# Mutating a minibinder against a phage protein

The target is a phage protein with this sequence: MELTINDKDYKFIFGYGFLKELNKKNKINAQGIAVNAGIEAVATNLASGDIETLVDTLRIANATETPRVSEKALAQFIEENGADELFDDVFEELKKSAFTKKKVTGILERMEA

The minibinder starts from this parent sequence: SEEDEARRKRNEVTIKRMVKKQLAAGLTKEETLANVFVFALRNALPSQIQAQLEFAAREIKAQ

Computed backbone of the complex, before any changes:
């Protein structure tokens, strides 16, 4: 996935590094049952239209790439262009990625029911 | 508050049903707990999410 912002091209990779960073932020532990729930949290909040989750998800996916995109640049891009296409593009990436597609597809199906 | 506690109790009824159904359908305990987390993100007060997960985990162990 790529975006052009102020004549700079930014890349967004939804790979193993992306999965690891999400799971650092969304560890669950209850009664000794431990779950890395990063994909679950992101997919749920994205499906609810959460802009903060959209921006954070894009920055995490960009974190392995050069150049790095700032939060401010993404926020301004959304203000000028809207967020709808970005939500769609991120969901398409999450549905394609070997690291996320099973969980994302399952969550979206349950939310539509 | 009393309303907050009532909400937590109503969610527990749903969670207990979710746990039984999902384990019977062959989901792992980790998958089941993750699905309860998704439910809690949408339906529980933020301050109650961990308590709802703890309840689910006890139900999972009891199956």
């Amino acid at each position: 996935m790529e975006l052009t912002i102020n004549d700079k091209d930014y890349k967004f990779i939804f790979g193993y590094g992306f999965l690891k960073e999400l799971n650092k932020k969304n560890k669950i532990n209850a009664q000794g049952i431990a779950v890395n729930a990063g994909i679950e949290a992101v997919a749920t909040n994205l499906a609810s239209g959460d802009i903060e989750t959209l921006v954070d998800t894009l920055r995490i996916a960009n974190a392995t790439e050069t150049p790095r995109v700032s939060e401010k640049a993404l926020a301004q891009f959304i203000e000028e262009n809207g967020a709808d296409e970005l939500f769609d593009d991120v969901f398409e990436e999450l549905k394609k990625s070997a690291f996320t597609k099973k969980k994302v597809t399952g969550i979206l199906e349950r939310m539509e029911a | 508050s009393e309303e907050d506690e009532a909400r937590r109790k109503r969610n527990e009824v749903t969670i207990k049903r979710m746990v039984k159904k999902q384990l019977a359908a062959g989901l792992t305990k980790e998958e089941t707990l993750a699905n309860v987390f998704v439910f809690a993100l949408r339906n529980a007060l933020p301050s109650q999410i961990q308590a709802q997960l703890e309840f689910a985990a006890r139900e999972i162990k009891a199956q």

All structures and changes in binding described here are computed predictions, and none is a measurement.

## 1. A57H

Binder A57, in helix 3, rests against target A30 and Q31. What would you expect A57H to do to the strength of binding, if anything?

It is predicted to weaken binding greatly, and the mutant has no reliable placement on the target. An imidazole ring probably needs more room than this close approach allows.

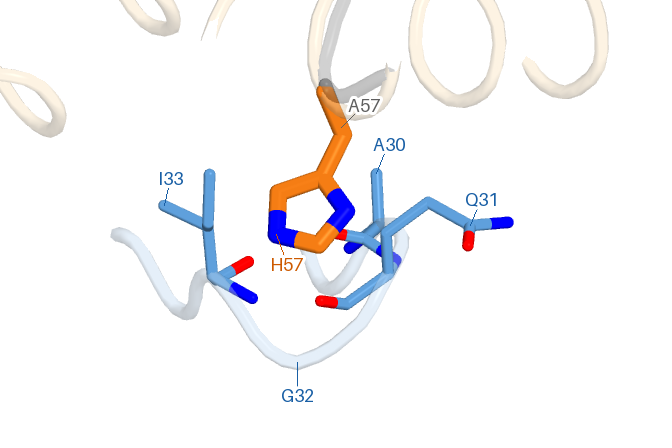
A57H is overlaid on the parent pose near target A30, Q31, G32 and I33, with the old side chain gray, the new one orange and target residues blue. These views use one predicted model apiece and draw its polar contacts as dashes; the text follows the consensus of the predictions, so the two can differ.

## 2. F37W

Binder F37, in helix 2, lies against target I28, A37 and A41. Is the interaction likely to be reinforced by F37W?

No, it is predicted to be severely undermined, with no dependable bound structure. Tryptophan is also aromatic, but its fused rings may be too broad for this nonpolar patch.

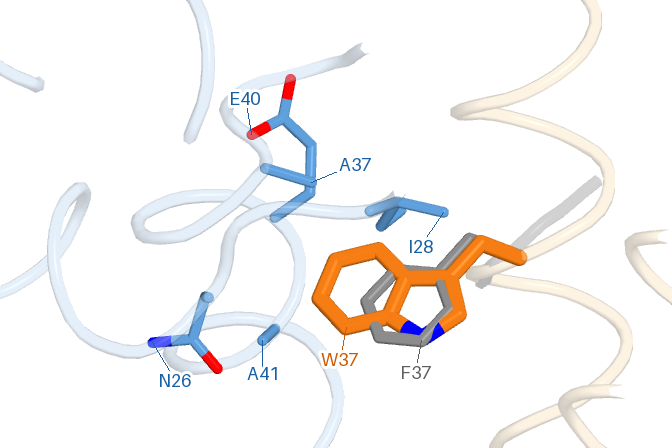
F37W is shown with target N26, I28, A37, E40 and A41.

## 3. L33D

Binder L33, in helix 2, makes a hydrophobic contact with target I33. Would L33D tighten or loosen the grip on the target?

The modelled grip loosens sharply, and the binder's position becomes uncertain. Placing a carboxylate against isoleucine would likely strip it of water without supplying a polar partner.

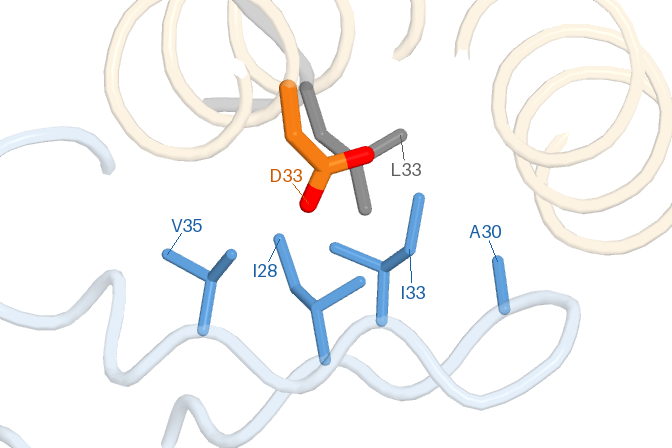
L33D is overlaid on the parent pose beside target I28, A30, I33 and V35.

## 4. L41F

Binder L41, in helix 2, meets A41 and T44 on a target helix. Is binding diminished in the L41F mutant?

Yes, predicted binding is greatly diminished, and no convincing complex emerges. The larger, rigid ring may be unable to settle against the helix as leucine does.

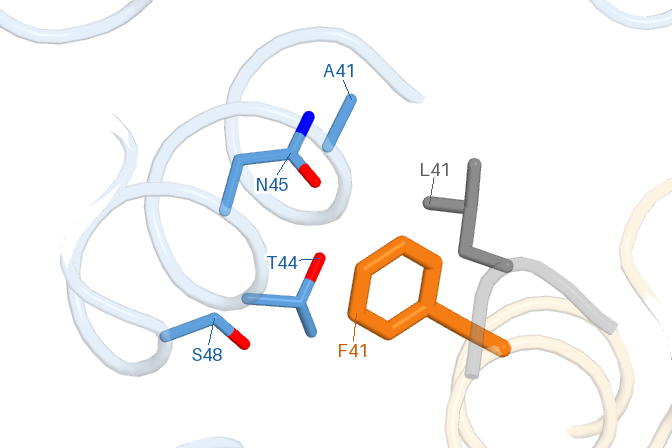
L41F is shown with target A41, T44, N45 and S48.

## 5. Q50T

Binder Q50, in helix 3, hydrogen-bonds to the backbone of target N29. What is Q50T likely to do to binding?

Computed binding falls steeply, leaving no trustworthy arrangement to inspect. Threonine is probably too short to reach that backbone, and its β-branching suits a helix less well.

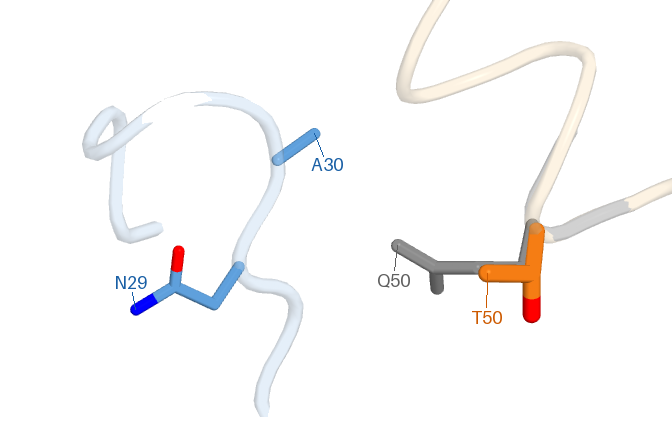
Q50T is overlaid on the parent pose near target N29 and A30.

## 6. E30M+V38Y

In binder helix 2, E30 touches target V35, while V38 touches target E40, T44 and I107. How would you expect E30M+V38Y to affect binding strength, if at all?

The pair is predicted to weaken it greatly, and the mutant cannot be placed with confidence. Tyrosine may crowd the space valine occupies, but the effects of the two mutations cannot be separated.

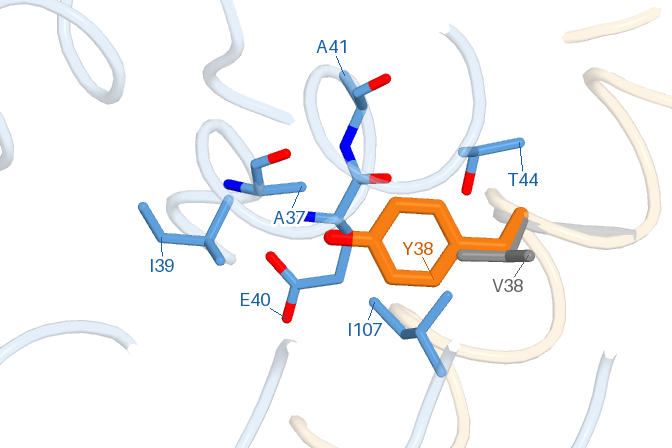
V38Y is overlaid on the parent pose among target A37, I39, E40, A41, T44 and I107.

## 7. E54Q

Binder E54, in helix 3, touches target A30 and hydrogen-bonds to both the backbone and side chain of target Q31. Is E54Q likely to reinforce the interaction?

No, the modelled interaction is badly undermined, with no well-defined binding geometry. Glutamine keeps the length but loses the charge and turns one hydrogen-bond acceptor into a donor. That might fit poorly beside target Q31, though there are no reliable contacts to confirm it.

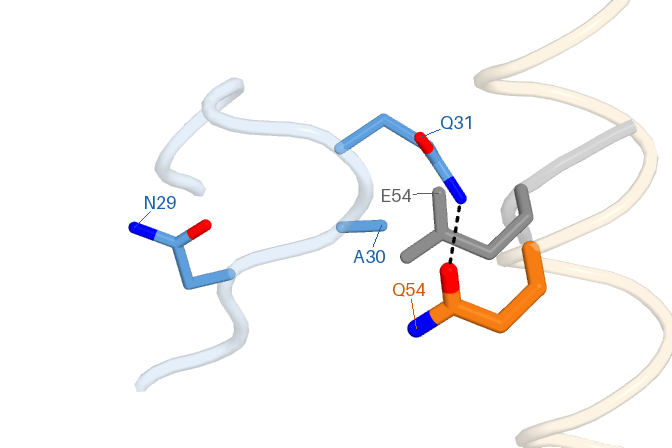
E54Q is shown with target N29, A30 and Q31.

## 8. A57G

The methyl group of binder A57 sits against target A30 and Q31. Would removing it with A57G tighten or loosen the grip?

The predicted grip tightens, and A57G joins the parent sequence. G57 only grazes target A30, Q31 and I33, while binder L33 gains a contact with target A30. Glycine usually costs helix stability, but here it may let the target's strands come closer, which also fits the result with histidine.

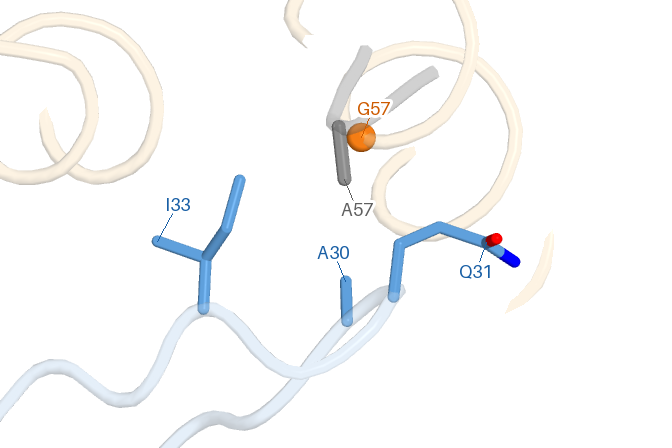
A57G is shown with target A30, Q31 and I33.

## 9. F37Y

The ring of binder F37 contacts target I28, A37 and A41. Is binding diminished when F37Y adds a hydroxyl group?

Yes, computed binding is diminished. Y37 keeps target I28 and A37 and hydrogen-bonds to target N26, but loses target A41; binder V38 picks up target T44. The new bond may not repay the cost of desolvating the hydroxyl or shifting the ring. As with tryptophan, the site seems to resist enlargement of phenylalanine.

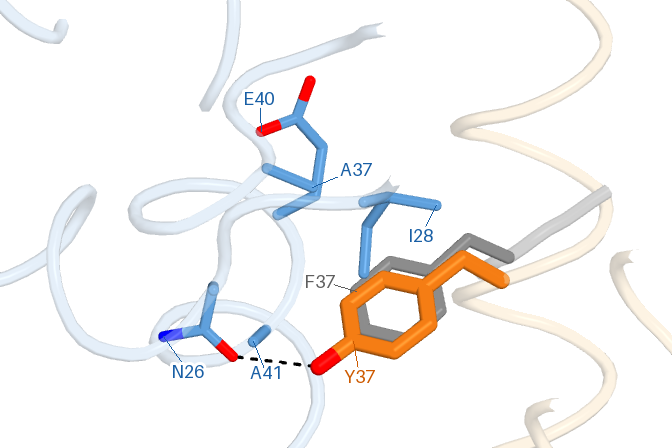
F37Y is shown with target N26, I28, A37, E40 and A41.

## 10. K29S

Binder K29, in helix 2, leans on target I33. What is K29S likely to do to binding?

It is predicted to enhance binding, so the parent sequence now carries K29S+A57G. S29 still touches target I33, and binder E30 now does too. Replacing a long, charged side chain with a small one may let that isoleucine nestle closer.

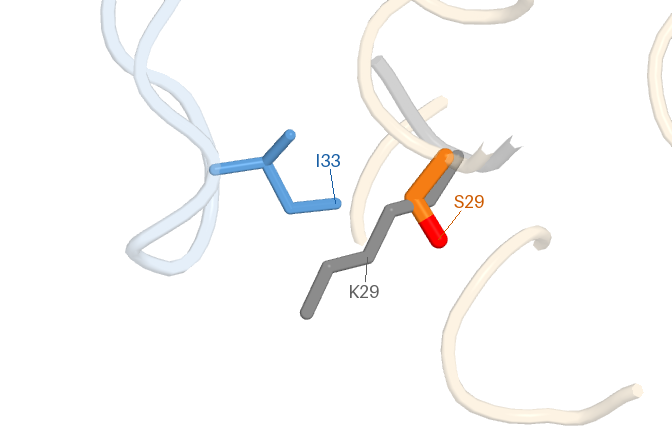
K29S is shown with target I33.

## 11. S29W

Binder S29 contacts target I33. What effect, if any, would you expect S29W to have on binding strength?

Modelled binding weakens, so serine stays. W29 touches the same isoleucine and finds no additional partner. Both lysine and tryptophan fare worse than serine, suggesting that small size matters more here than hydrophobic surface.

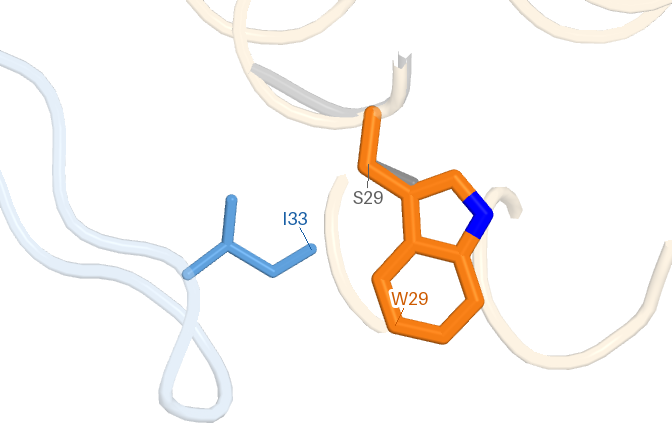
S29W is shown with target I33.

## 12. L41Y+E54D

Binder L41 meets target A41 and T44, while binder E54 touches target A30 and hydrogen-bonds to target Q31. Is the interaction likely to be reinforced by L41Y+E54D?

No, it is predicted to be heavily undermined. Y41 trades leucine's partners for contact and a hydrogen bond with target N45. The shorter D54 merely brushes target N29, A30 and Q31, without the hydrogen bonds. Either mutation could be responsible, although L41F already suggests that rings suit position 41 poorly.

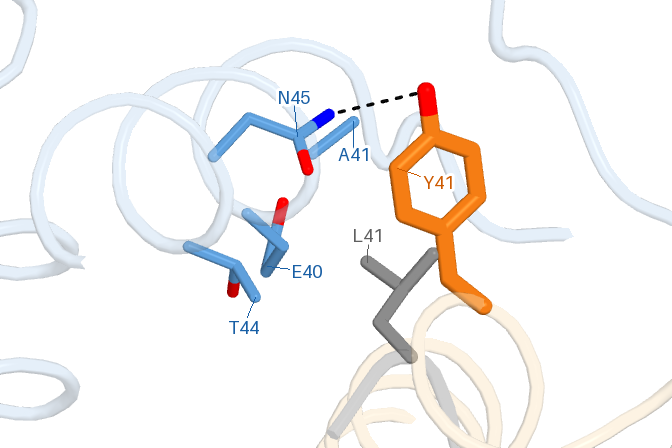
L41Y is shown with target E40, A41, T44 and N45.

## 13. R42P

Binder R42, in helix 2, lies along target T44 and M111. Would R42P tighten or loosen the hold on the target?

The computed hold becomes much looser. P42 keeps target T44 but no longer reaches M111, and binder A34 loses target E40. Proline lacks the backbone hydrogen-bond donor that a helix uses, so it may distort helix 2 as well as shorten the side chain's reach.

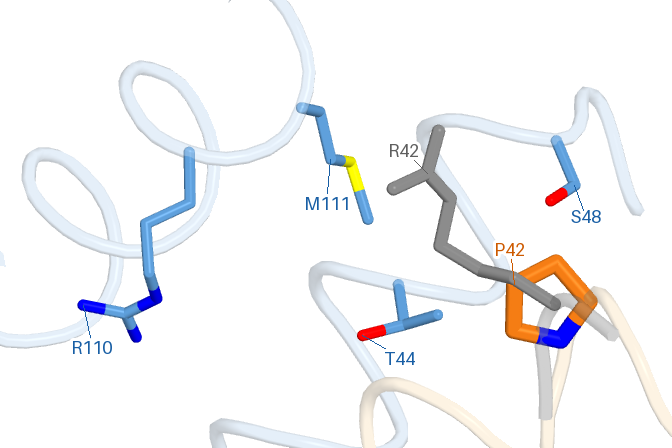
R42P is shown with target T44, S48, R110 and M111.

## 14. Q22D+L33V

Binder Q22, in helix 1, has no consistent partner on the target, while binder L33 now touches target I28, A30, I33 and V35. Is binding diminished in the Q22D+L33V mutant?

No, predicted binding is enhanced, and both mutations enter the parent sequence. D22 forms a salt bridge with target R110. V33 keeps target A30, I33 and V35 but gives up I28, and binder E54 loses target A30. The charge pair is a plausible source of the gain, as is a neater fit by valine, but neither mutation is tested alone.

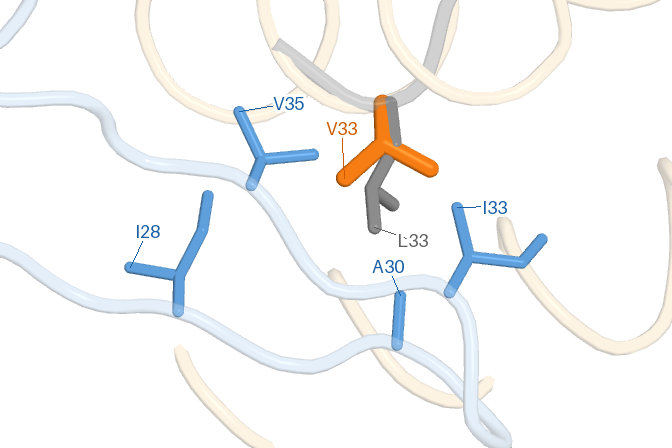
L33V is shown with target I28, A30, I33 and V35.

## 15. E54I

Binder E54 rests against target Q31 and hydrogen-bonds to its backbone and side chain. What is E54I likely to do to binding?

It is predicted to diminish binding greatly. I54 makes no lasting contact, and the binder shifts. Binder D22 loses its salt bridge to target R110, binder E30 loses target I33, and binder N35 exchanges packing against R110 for a hydrogen bond to it. A branched, nonpolar side chain may sit badly beside this polar loop, unsettling distant contacts too.

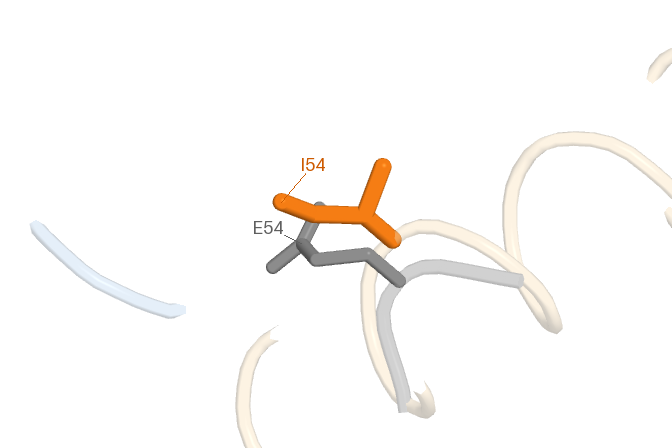
E54I is shown with the parent binder overlaid on the new pose, where no target residue is near enough to draw.

## 16. V33A

Binder V33 sits among target A30, I33 and V35. What would you expect V33A to do to binding strength, if anything?

Modelled binding becomes far weaker. Binder A33 scarcely reaches those residues. Although binder F37 gains target V35, binder E30 loses it, binder A34 loses target E40, and the salt bridge from binder D22 to target R110 disappears. Alanine probably underfills a hydrophobic patch that helps align the rest of the interface.

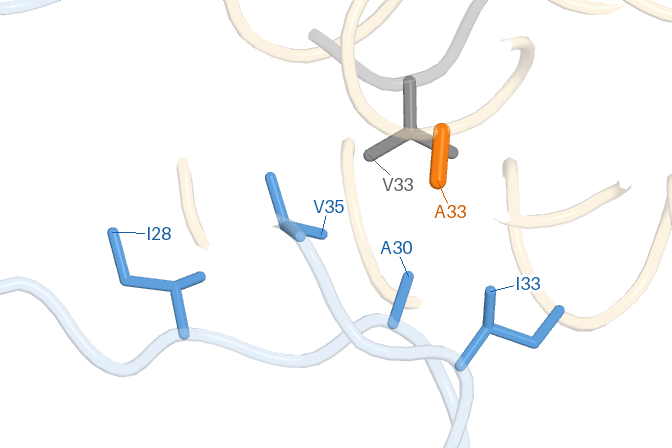
V33A is shown with target I28, A30, I33 and V35.

## 17. E30Y

Binder E30 touches target I33 and V35. Is E30Y likely to reinforce the interaction?

No, the predicted interaction is left about as it is, and the parent sequence keeps glutamate. Y30 retains target V35, exchanges target I33 for target A34, and hydrogen-bonds to the backbone of target N36. The gains and losses may roughly cancel.

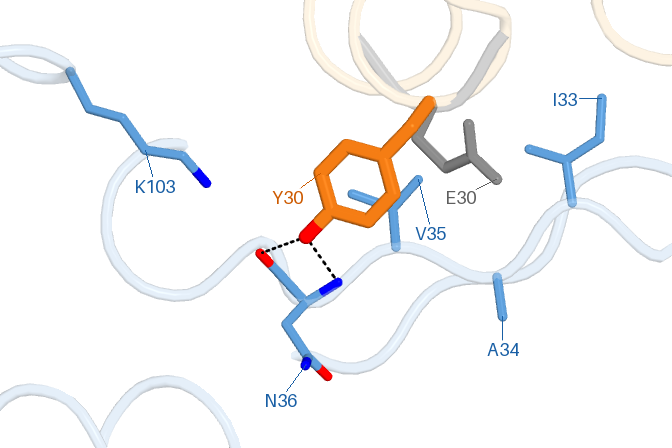
E30Y is shown with target I33, A34, V35, N36 and K103.

## 18. E54S

Binder E54 holds target Q31 through packing and hydrogen bonds. Would E54S tighten or loosen the grip?

Neither: the computed grip is about the same, and the parent sequence is unchanged. S54 touches target Q31 without the hydrogen bonds, so these appear dispensable in this parent. A small polar residue may fit where isoleucine does not, but the contacts do not explain why glutamine, tried in an earlier parent, fares so badly.

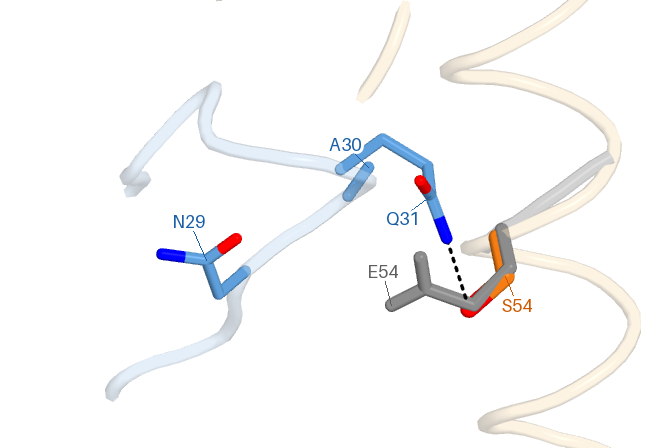
E54S is shown with target N29, A30 and Q31.

## What the predictions favor

The best design carries Q22D+K29S+L33V+A57G and is predicted to bind far better than the start, with a confidently modelled interface.

Its sequence is: SEEDEARRKRNEVTIKRMVKKDLAAGLTSEETVANVFVFALRNALPSQIQAQLEFAGREIKAQ

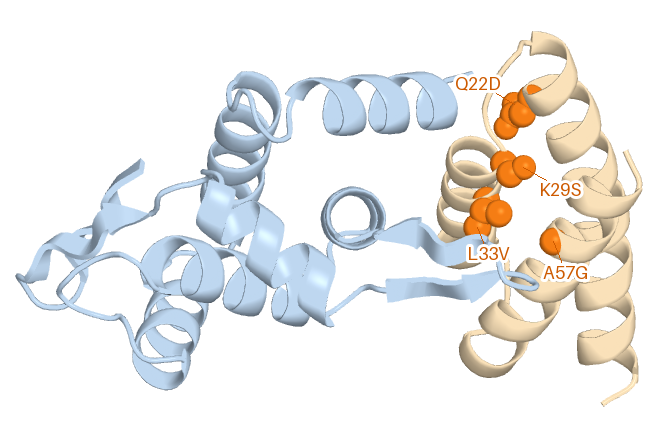
The whole final complex has the target in pale blue and the binder in pale orange, with side chains that differ from the start as orange spheres.

The predictions favor a closely fitted hydrophobic face on binder helix 2. Position 33 needs a medium aliphatic side chain against target A30, I33 and V35. Phenylalanine at 37 covers target I28, A37, E40 and A41, and leucine at 41 meets target T44. Binder V38 and R42 extend this face to target I107 and M111.

Small residues are favored beside the target's strands: serine at binder position 29 and glycine at 57. Polar contacts border the hydrophobic face, with binder Q50 and K61 bonding to the backbone of target N29 and Q31, respectively. Binder D22, favored together with V33, pairs with target R110. Binder position 54 accepts glutamate or serine, and position 30 glutamate or tyrosine.

In the binder, the predictions argue against bulk at 29 or 57, aspartate or alanine at 33, anything larger than phenylalanine at 37, aromatic rings at 41, proline at 42, threonine at 50, and glutamine or isoleucine at 54.